# Tuning a minibinder against a DUF4783 domain-containing protein

The target is a DUF4783 domain-containing protein from Bacteroidota.

Target sequence: MAGPFEDVVAALKKGDVTALSKQLDKTVEINIGGRSNSYSKAQADIILKDFFEKNQVKSFELIHQGEAGGGSRFGVGKLVTSGGEFRLSFFLQKKGDVLVLNELRFESK

Starting binder: SEERRRLIQALAKRYFRLVSGPVSLEEFRRFIRSEARRVGKAMFREAVRGFEPDVRELILRLMQ

Backbone model:
Amino acid sequence: MAGPFEDVVAALKKGDVTALSKQLDKTVEINIGGRSNSYSKAQADIILKDFFEKNQVKSFELIHQGEAGGGSRFGVGKLVTSGGEFRLSFFLQKKGDVLVLNELRFESK
Amino acid sequence: SEERRRLIQALAKRYFRLVSGPVSLEEFRRFIRSEARRVGKAMFREAVRGFEPDVRELILRLMQ
């Protein structure tokens, strides 16, 4: 059975913000171009929809993934979009029995 | 405990930022030493016990 990490990767490959937003924590840090802000889940959905509207996904390749501790998982990948290439890093934190996505970083090439 | 849980979460997040780029190795070392001093080495070692072996080894080496 695919879990939250695999669901995030699948959503990124498709640019499916609705699917991606289902994985979001109540509070999410999003860093785009070096500017970092903390958002509610609802605000993050808006930010991500705007981003992927302007940067339509062509491909996403997961380059590195791991676990750090406490059940957390993270990924680093290459996101190729209509607006350019990004190095995308994301972090899922374990809260109880669930993993929730609470940090995304988009760094342009 | 609550403090141990928060320490585990903070360590995991900081390690993520180390491997994803924003945090340097020296900043990570400072963070590790600061937290070990704050909570004591015994509690710190217990908090990292459940980390992946390679990550745990790195953290404990940097605590030194």

Every structure and every effect on binding described here is computed, not measured.

## The first helix and the neighboring loops

Binder Ala12 and Lys13 rest on target Phe91, and Lys13 also hydrogen-bonds to target Asn102 and forms a salt bridge with Glu103. Could A12H and K13I give a tighter predicted hold? No, a far looser one, so the start remains our working design. The model cannot place this variant reliably, but isoleucine cannot make lysine's polar bonds, and histidine may crowd the site.

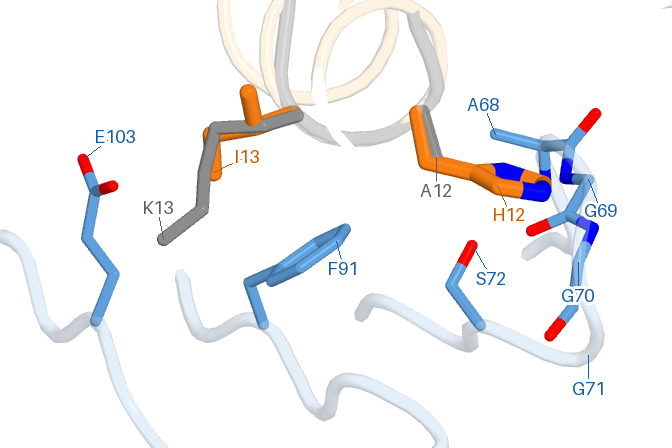
A12H and K13I overlaid on the earlier pose near target Phe91 and Glu103, with old side chains gray, new ones orange and target residues blue. Throughout, dashed lines are the polar contacts of just the one model drawn; the discussion ignores those that don't recur across predictions.

Binder Val19 touches target Phe74, and binder Pro22 touches target Arg105. Are V19H and P22H harmful or helpful? Neither, by prediction, and they are not kept. His19 retains the Phe74 contact and hydrogen-bonds to target His64, while His22 retains Arg105 and bonds to target Glu107. Binder Glu52 stops packing against target Glu67. Perhaps the new bonds only repay the cost of stripping water from polar groups.

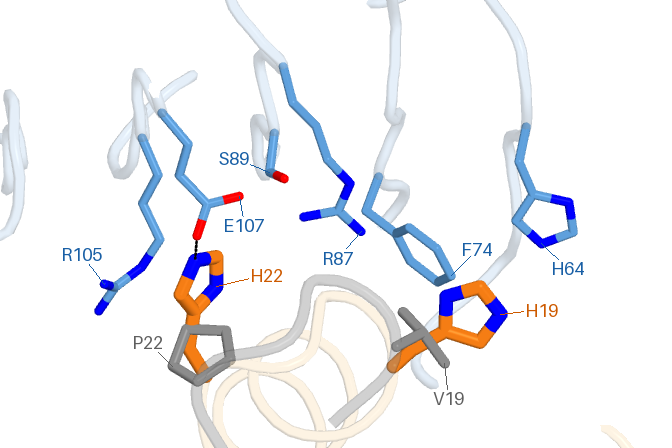
V19H and P22H near target His64, Phe74, Arg105 and Glu107.

Binder Phe16 nestles among target Phe74, Ser89, Phe90, Phe91 and Glu103. Binder Tyr15 meets target Ala68 and Phe74, while the binder's loop residues Phe51 and Glu52 cover target Glu67 through Gly69. Do Y15P, F16N, F51L and E52L make the modelled binder stickier? No, far less sticky, with no trustworthy pose. Losing aromatic surface and putting proline in a helix are both plausible causes.

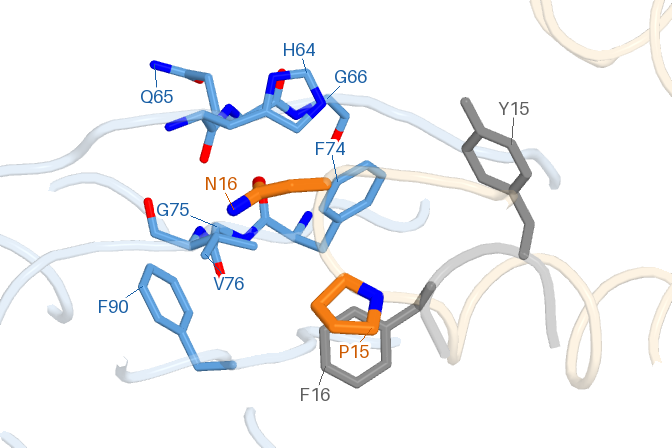
F16N and Y15P overlaid on the earlier pose near target Phe74 and Phe90.

Back in the working design, Phe16 and Val19 share target Phe74. Do F16I and V19A strengthen the computed hold? No, it gets far weaker, and the placement is uncertain. Both replacements are nonpolar but smaller, suggesting that this patch needs size and shape as well as greasiness.

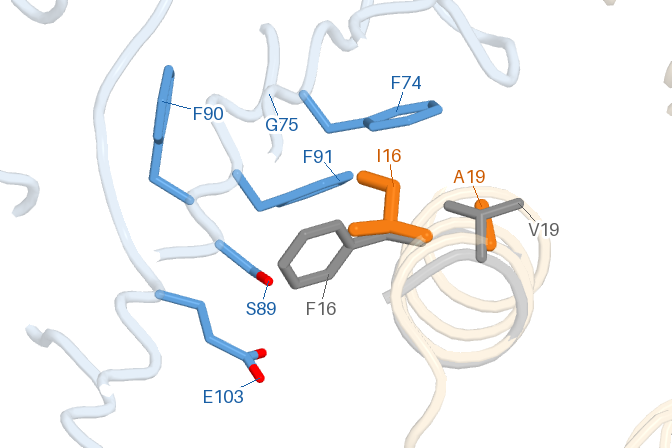
F16I and V19A overlaid on the earlier pose near target Phe74 and Phe91.

Binder Lys13 pairs with target Glu103, and binder Ser20 hydrogen-bonds through its backbone to target Arg87. Will K13N and S20D let the modelled binder engage more strongly? No, less strongly. No dependable pose emerges, but any attraction between aspartate and Arg87 seems insufficient to offset the lost salt bridge.

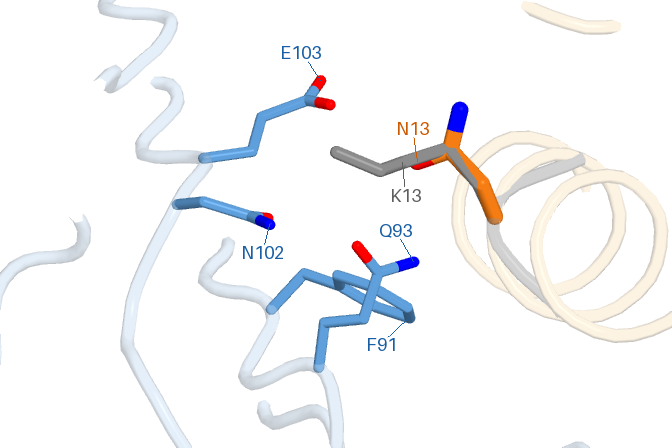
K13N overlaid on the earlier pose near target Asn102 and Glu103.

Earlier in the helix, binder Gln9 touches target Gln93, and binder Ala12 touches target Phe91. How would you rate Q9M with A12L: helps, hurts, or neutral? Neutral in the prediction, and neither is kept. Yet the binder sits differently: Met9 lies against target Ser89, Phe90, Phe91 and Glu103, and Leu12 against target Phe74 and Val76. They take over much of Phe16's old site, so this does not show that leucine fits the original arrangement.

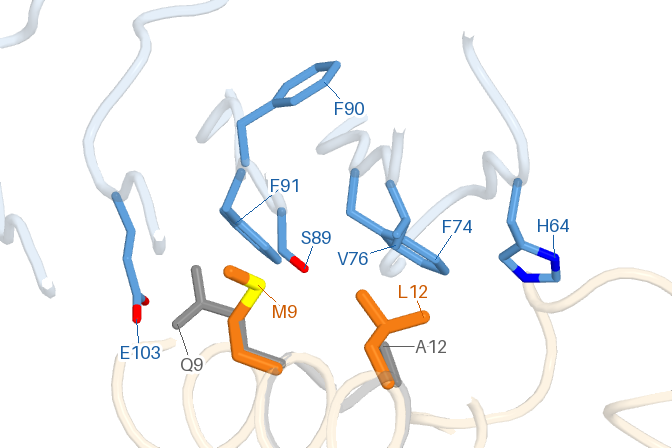
Q9M and A12L near target Phe74, Val76 and Phe91, with the old binder overlaid on the new pose.

Binder Lys13, Phe16 and Ser20 face the target's strands at Glu103, Phe91 and Arg87, while Val55, in the fourth helix, grazes target Glu67 and Ala68. Could K13L, F16P, S20E and V55T tighten the predicted hold? No, it loosens greatly, leaving no clear pose. A salt bridge and an aromatic ring disappear together, and proline probably distorts the helix.

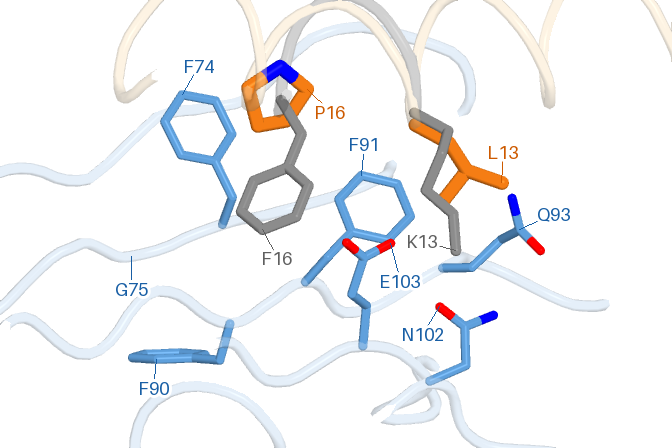
F16P and K13L overlaid on the earlier pose near target Phe91 and Glu103.

Binder Phe16 sits among the target's phenylalanines, and binder Phe51 covers target Ala68 and Gly69. Are F16R and F51W harmful or helpful? Very harmful, the calculation suggests. The new contacts are uncertain, but burying arginine's charge is probably costly even with target Glu103 nearby. Tryptophan's share is unknown.

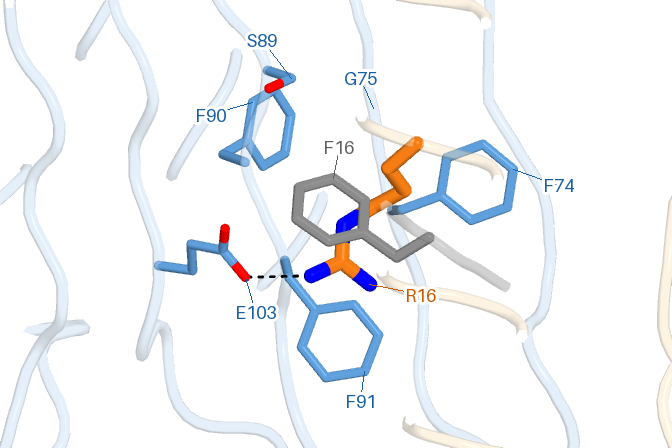
F16R near target Phe74, Phe91 and Glu103.

Where the first helix ends, binder Ser20 and Pro22 meet target Arg87 and Arg105, respectively. Do S20W and P22Y make the binder stickier in the model? No, less sticky, and its position is unresolved. Aromatic rings can stack on arginine, but these may be too large for this edge.

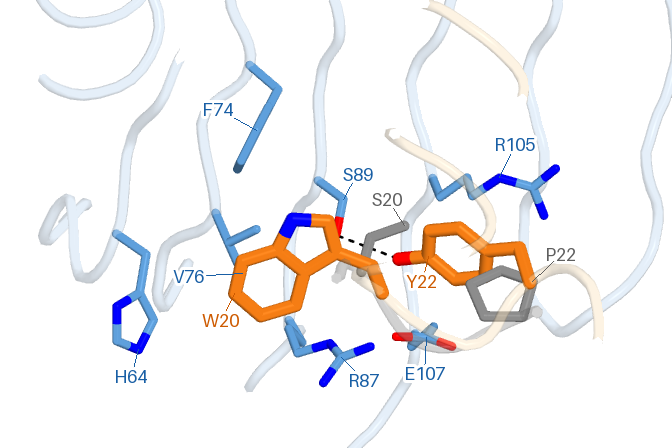
S20W and P22Y near target Arg87, Arg105 and Glu107.

The working design, still unchanged, has Ala12 against target Phe91 and Phe51 against target Ala68 and Gly69. Do A12K and F51Y strengthen its predicted hold? No, it gets much weaker, with no reliable structure to inspect. Tyrosine adds only a hydroxyl, so the long, charged lysine is the likelier culprit.

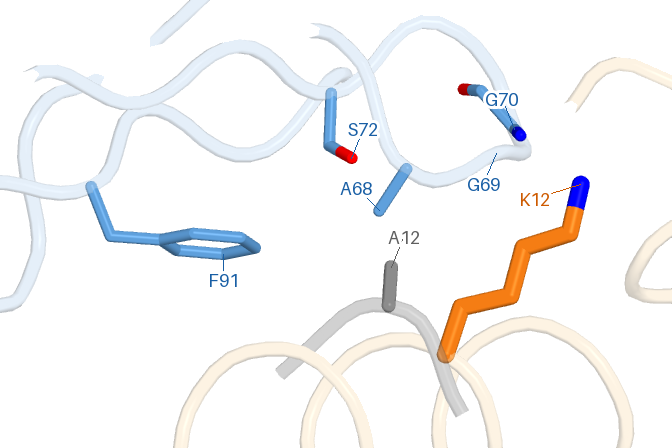
A12K overlaid on the earlier pose near target Gly69 and Phe91.

Binder Ala12 and Lys13 both lean on the ring of target Phe91. Will A12F and K13W let the binder engage more strongly? No, it is expected to engage far less strongly. The model settles on no pose; the added rings may not fit, and the charge that paired with target Glu103 is gone.

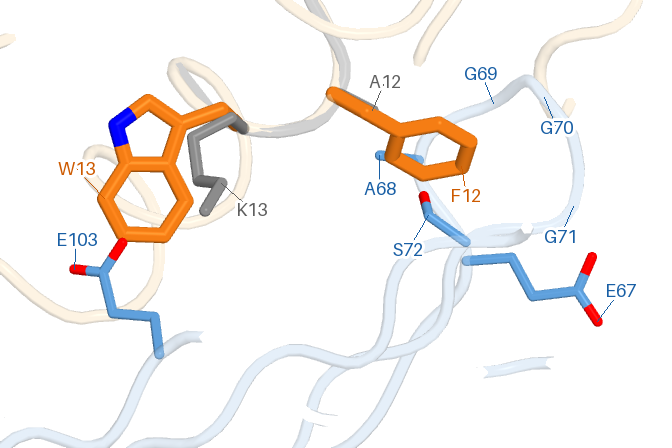
A12F and K13W overlaid on the earlier pose near target Gly69 and Glu103.

## The aromatic center and its flanks

Binder Gln9 and Pro22 touch target Gln93 and Arg105 on either side of Phe16's aromatic site, and binder Val55 skims target Glu67 and Ala68. Would you rate Q9G, F16N, P22I and V55K as helping, hurting, or neutral? They hurt predicted binding badly and leave the pose in doubt. F16N is again a suspect, though glycine could also loosen the helix.

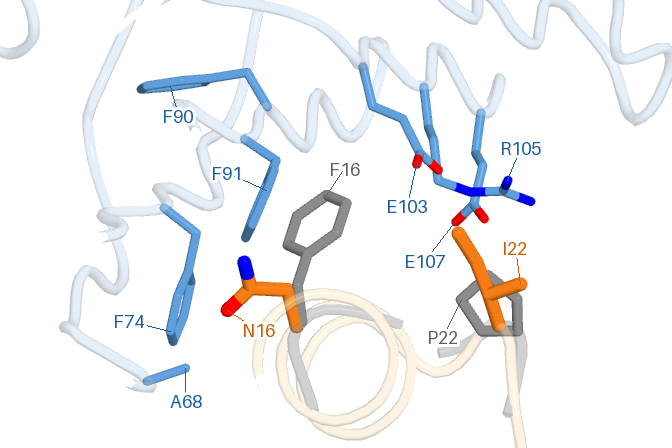
F16N and P22I overlaid on the earlier pose near target Phe74, Phe91 and Arg105.

Binder Phe16 and Val19 both press on target Phe74. Could F16K with V19Y, which moves the ring one helical turn along, give a tighter modelled hold? No, a much looser one, without a credible placement. A ring at 19 apparently cannot compensate for a charge in the nonpolar center.

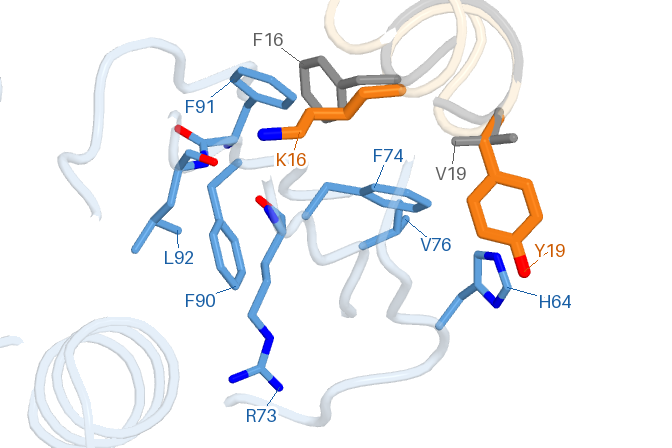
F16K and V19Y overlaid on the earlier pose near target His64, Phe74 and Phe91.

Binder Phe16 touches target Phe74, Phe90 and Phe91, and Ser20's backbone bonds to target Arg87. Are F16L and S20D harmful or helpful? Strongly harmful, by prediction, and the geometry is unclear. Leucine may be a poor substitute for a flat ring, although S20D also appeared in an earlier setback and could contribute.

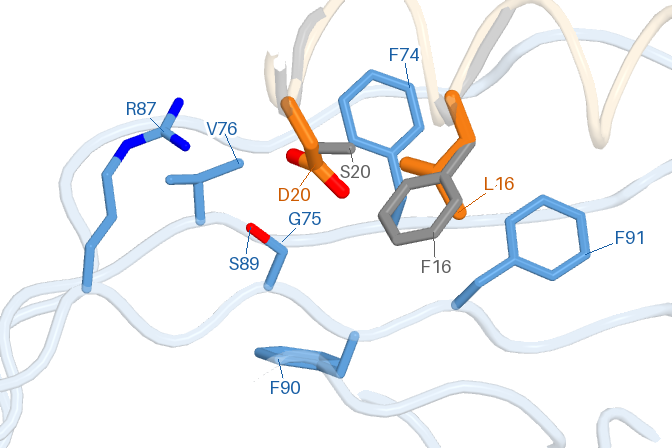
F16L and S20D overlaid on the earlier pose near target Phe74, Arg87 and Phe91.

## The target's edge from Glu67 to Gly70

Binder Ala12 contacts target Phe91, while Gly50, in the third helix, has no steady partner. Do A12G and G50S make the modelled binder stickier? Yes, stickier, and both enter the working design. Ser50 hydrogen-bonds to the backbone of target Gly70, and Gly12 only brushes target Ala68 and Phe91. Binder Ile8 now reaches target Gly69, while binder Tyr15 loses target Ala68. The new bond, a closer fit without alanine's methyl, or both may be responsible.

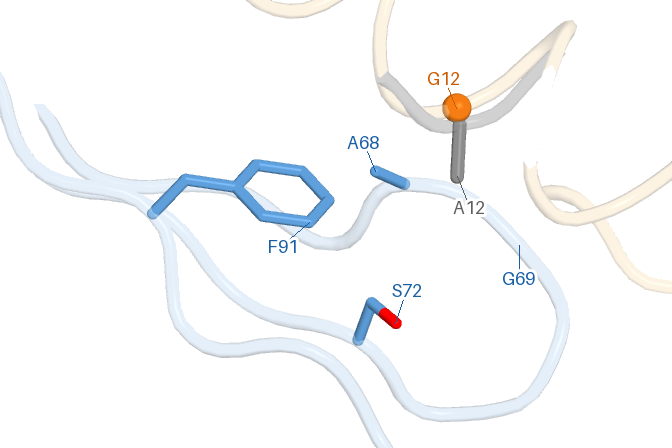
A12G near target Ala68, Gly69 and Phe91.

Binder Tyr15 still rests on target Phe74, and binder Glu52 lies against target Glu67, another acid. Do Y15W and E52P strengthen the computed hold? Yes, greatly, and both are carried forward. Trp15 spans target Ala68 and Phe74, and Pro52 keeps the Glu67 contact. Binder Phe16 also gains target Arg105, and binder Ser50 gains target Gly69. A broader ring and relief from charge repulsion could both help, but this round cannot separate them.

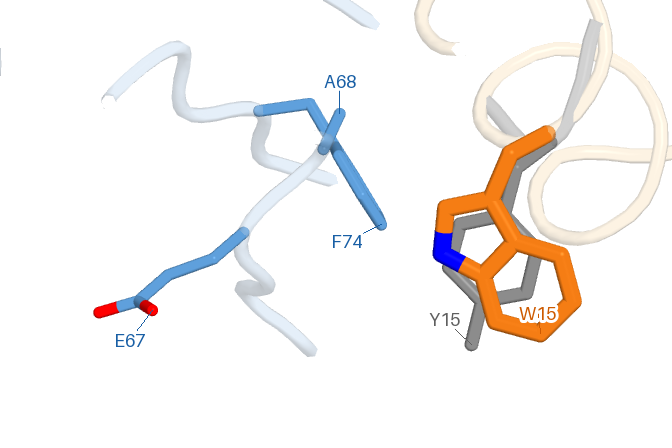
Y15W near target Glu67, Ala68 and Phe74.

## Toward both ends of the first helix

Binder Ile8 touches target Gly69, and binder Pro22 touches target Arg105. Will I8V and P22S let the modelled binder engage more strongly? No, about as strongly, so the pair is set aside. Val8 still reaches Gly69, while Ser22 only grazes target Arg105 and Glu107. Binder Lys13 gains packing against target Glu103 as binder Trp15 loses target Ala68, so small changes may cancel.

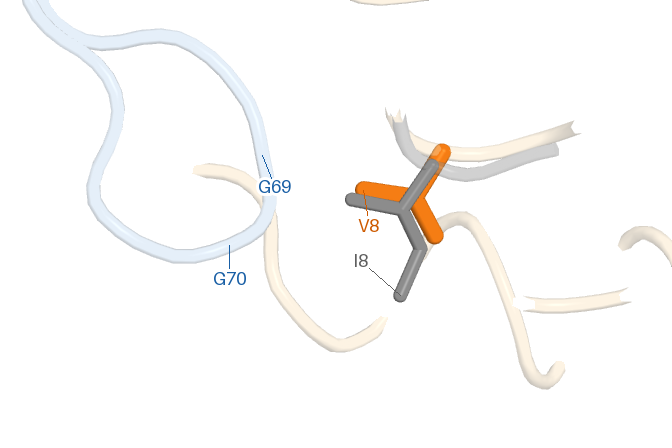
I8V near target Gly69 and Gly70.

Binder Gln9, Ser20 and Pro22 meet target Gln93, Arg87 and Arg105, respectively, and binder Leu18 makes no lasting contact. How do you rate Q9E, L18Y, S20A and P22S: helps, hurts, or neutral? The set helps predicted binding and joins the working design. Glu9 and Ala20 preserve the old contacts, and Tyr18 still has no steady partner. Ser22 now hydrogen-bonds to target Arg105 and Glu107, binder Trp15 bonds to the backbone of target Glu67, and binder Lys13 settles against target Glu103. These contacts may explain the gain, but P22S brought none alongside I8V, so its value seems to depend on context.

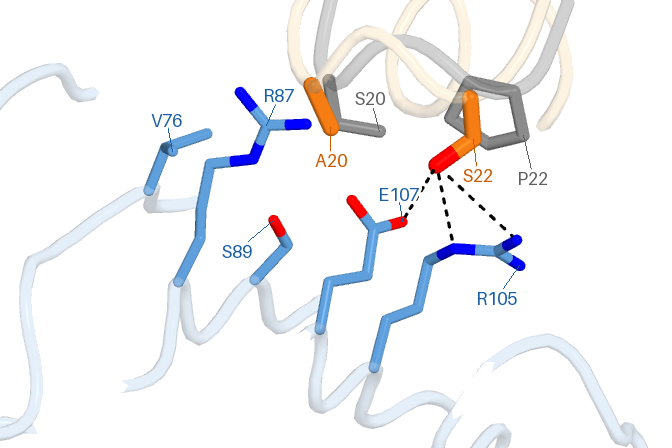
S20A and P22S near target Arg87, Arg105 and Glu107.

Binder Ile8 rests on target Gly69, and Gly12 lightly touches target Ala68 and Phe91. Could I8H and G12V give a tighter predicted hold? No, a far looser one, and both are dropped. His8 keeps Gly69, Val12 presses on target Ala68, Gly69 and Phe91, and binder Pro52 gains Ala68. However, binder Trp15 loses its hydrogen bond, and binder Glu9 and Lys13 lose their packing against target Gln93 and Glu103. Valine may act as a wedge, adding local contact while disturbing the fit elsewhere.

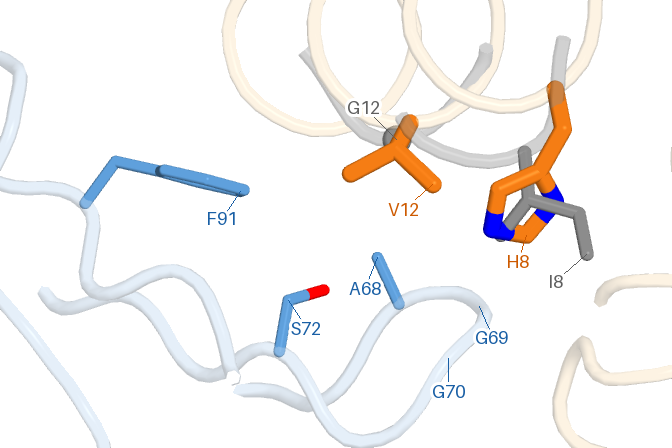
G12V and I8H near target Ala68, Gly69 and Phe91.

## The whole interface

The best design carries the mutations Q9E, A12G, Y15W, L18Y, S20A, P22S, G50S and E52P. It has a confidently modelled interface and is predicted to bind far better than the start.

Final binder: SEERRRLIEALGKRWFRYVAGSVSLEEFRRFIRSEARRVGKAMFREAVRSFPPDVRELILRLMQ

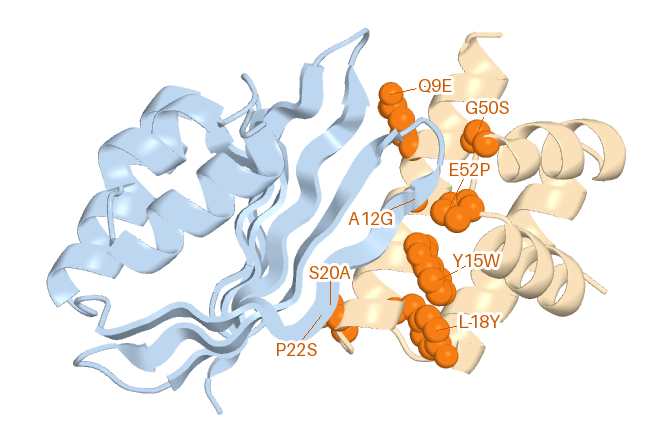
The final complex, with the target pale blue, the binder pale orange and side chains that differ from the start as orange spheres.

So what does this target want? The predictions favor a nonpolar center, with binder Phe16 against target Phe74, Phe90 and Phe91, and binder Trp15 and Val19 also on Phe74. Every round that replaces Phe16 fares far worse, although it is never changed alone. Beside this center, the binder's positive Lys13 and Arg17 pair with target Glu103, and Arg17 also with target Glu29.

Along target Glu67 to Gly70, the favored binder offers a hydrogen-bonding Ser50, an aromatic Phe51 and an uncharged Pro52. At the other edge it uses small residues, with Ala20's backbone meeting target Arg87 and Ser22 bonding to target Arg105 and Glu107.

The predictions also favor keeping binder position 12 tiny: every variant with a residue larger than alanine there does far worse, except the leucine variant, which docks differently. They argue against removing Lys13, shrinking or charging position 16, putting proline in the middle of the first helix, placing bulky or acidic residues at 20, and setting an acid against target Glu67. Because the mutations come in groups, each of these preferences is an inference.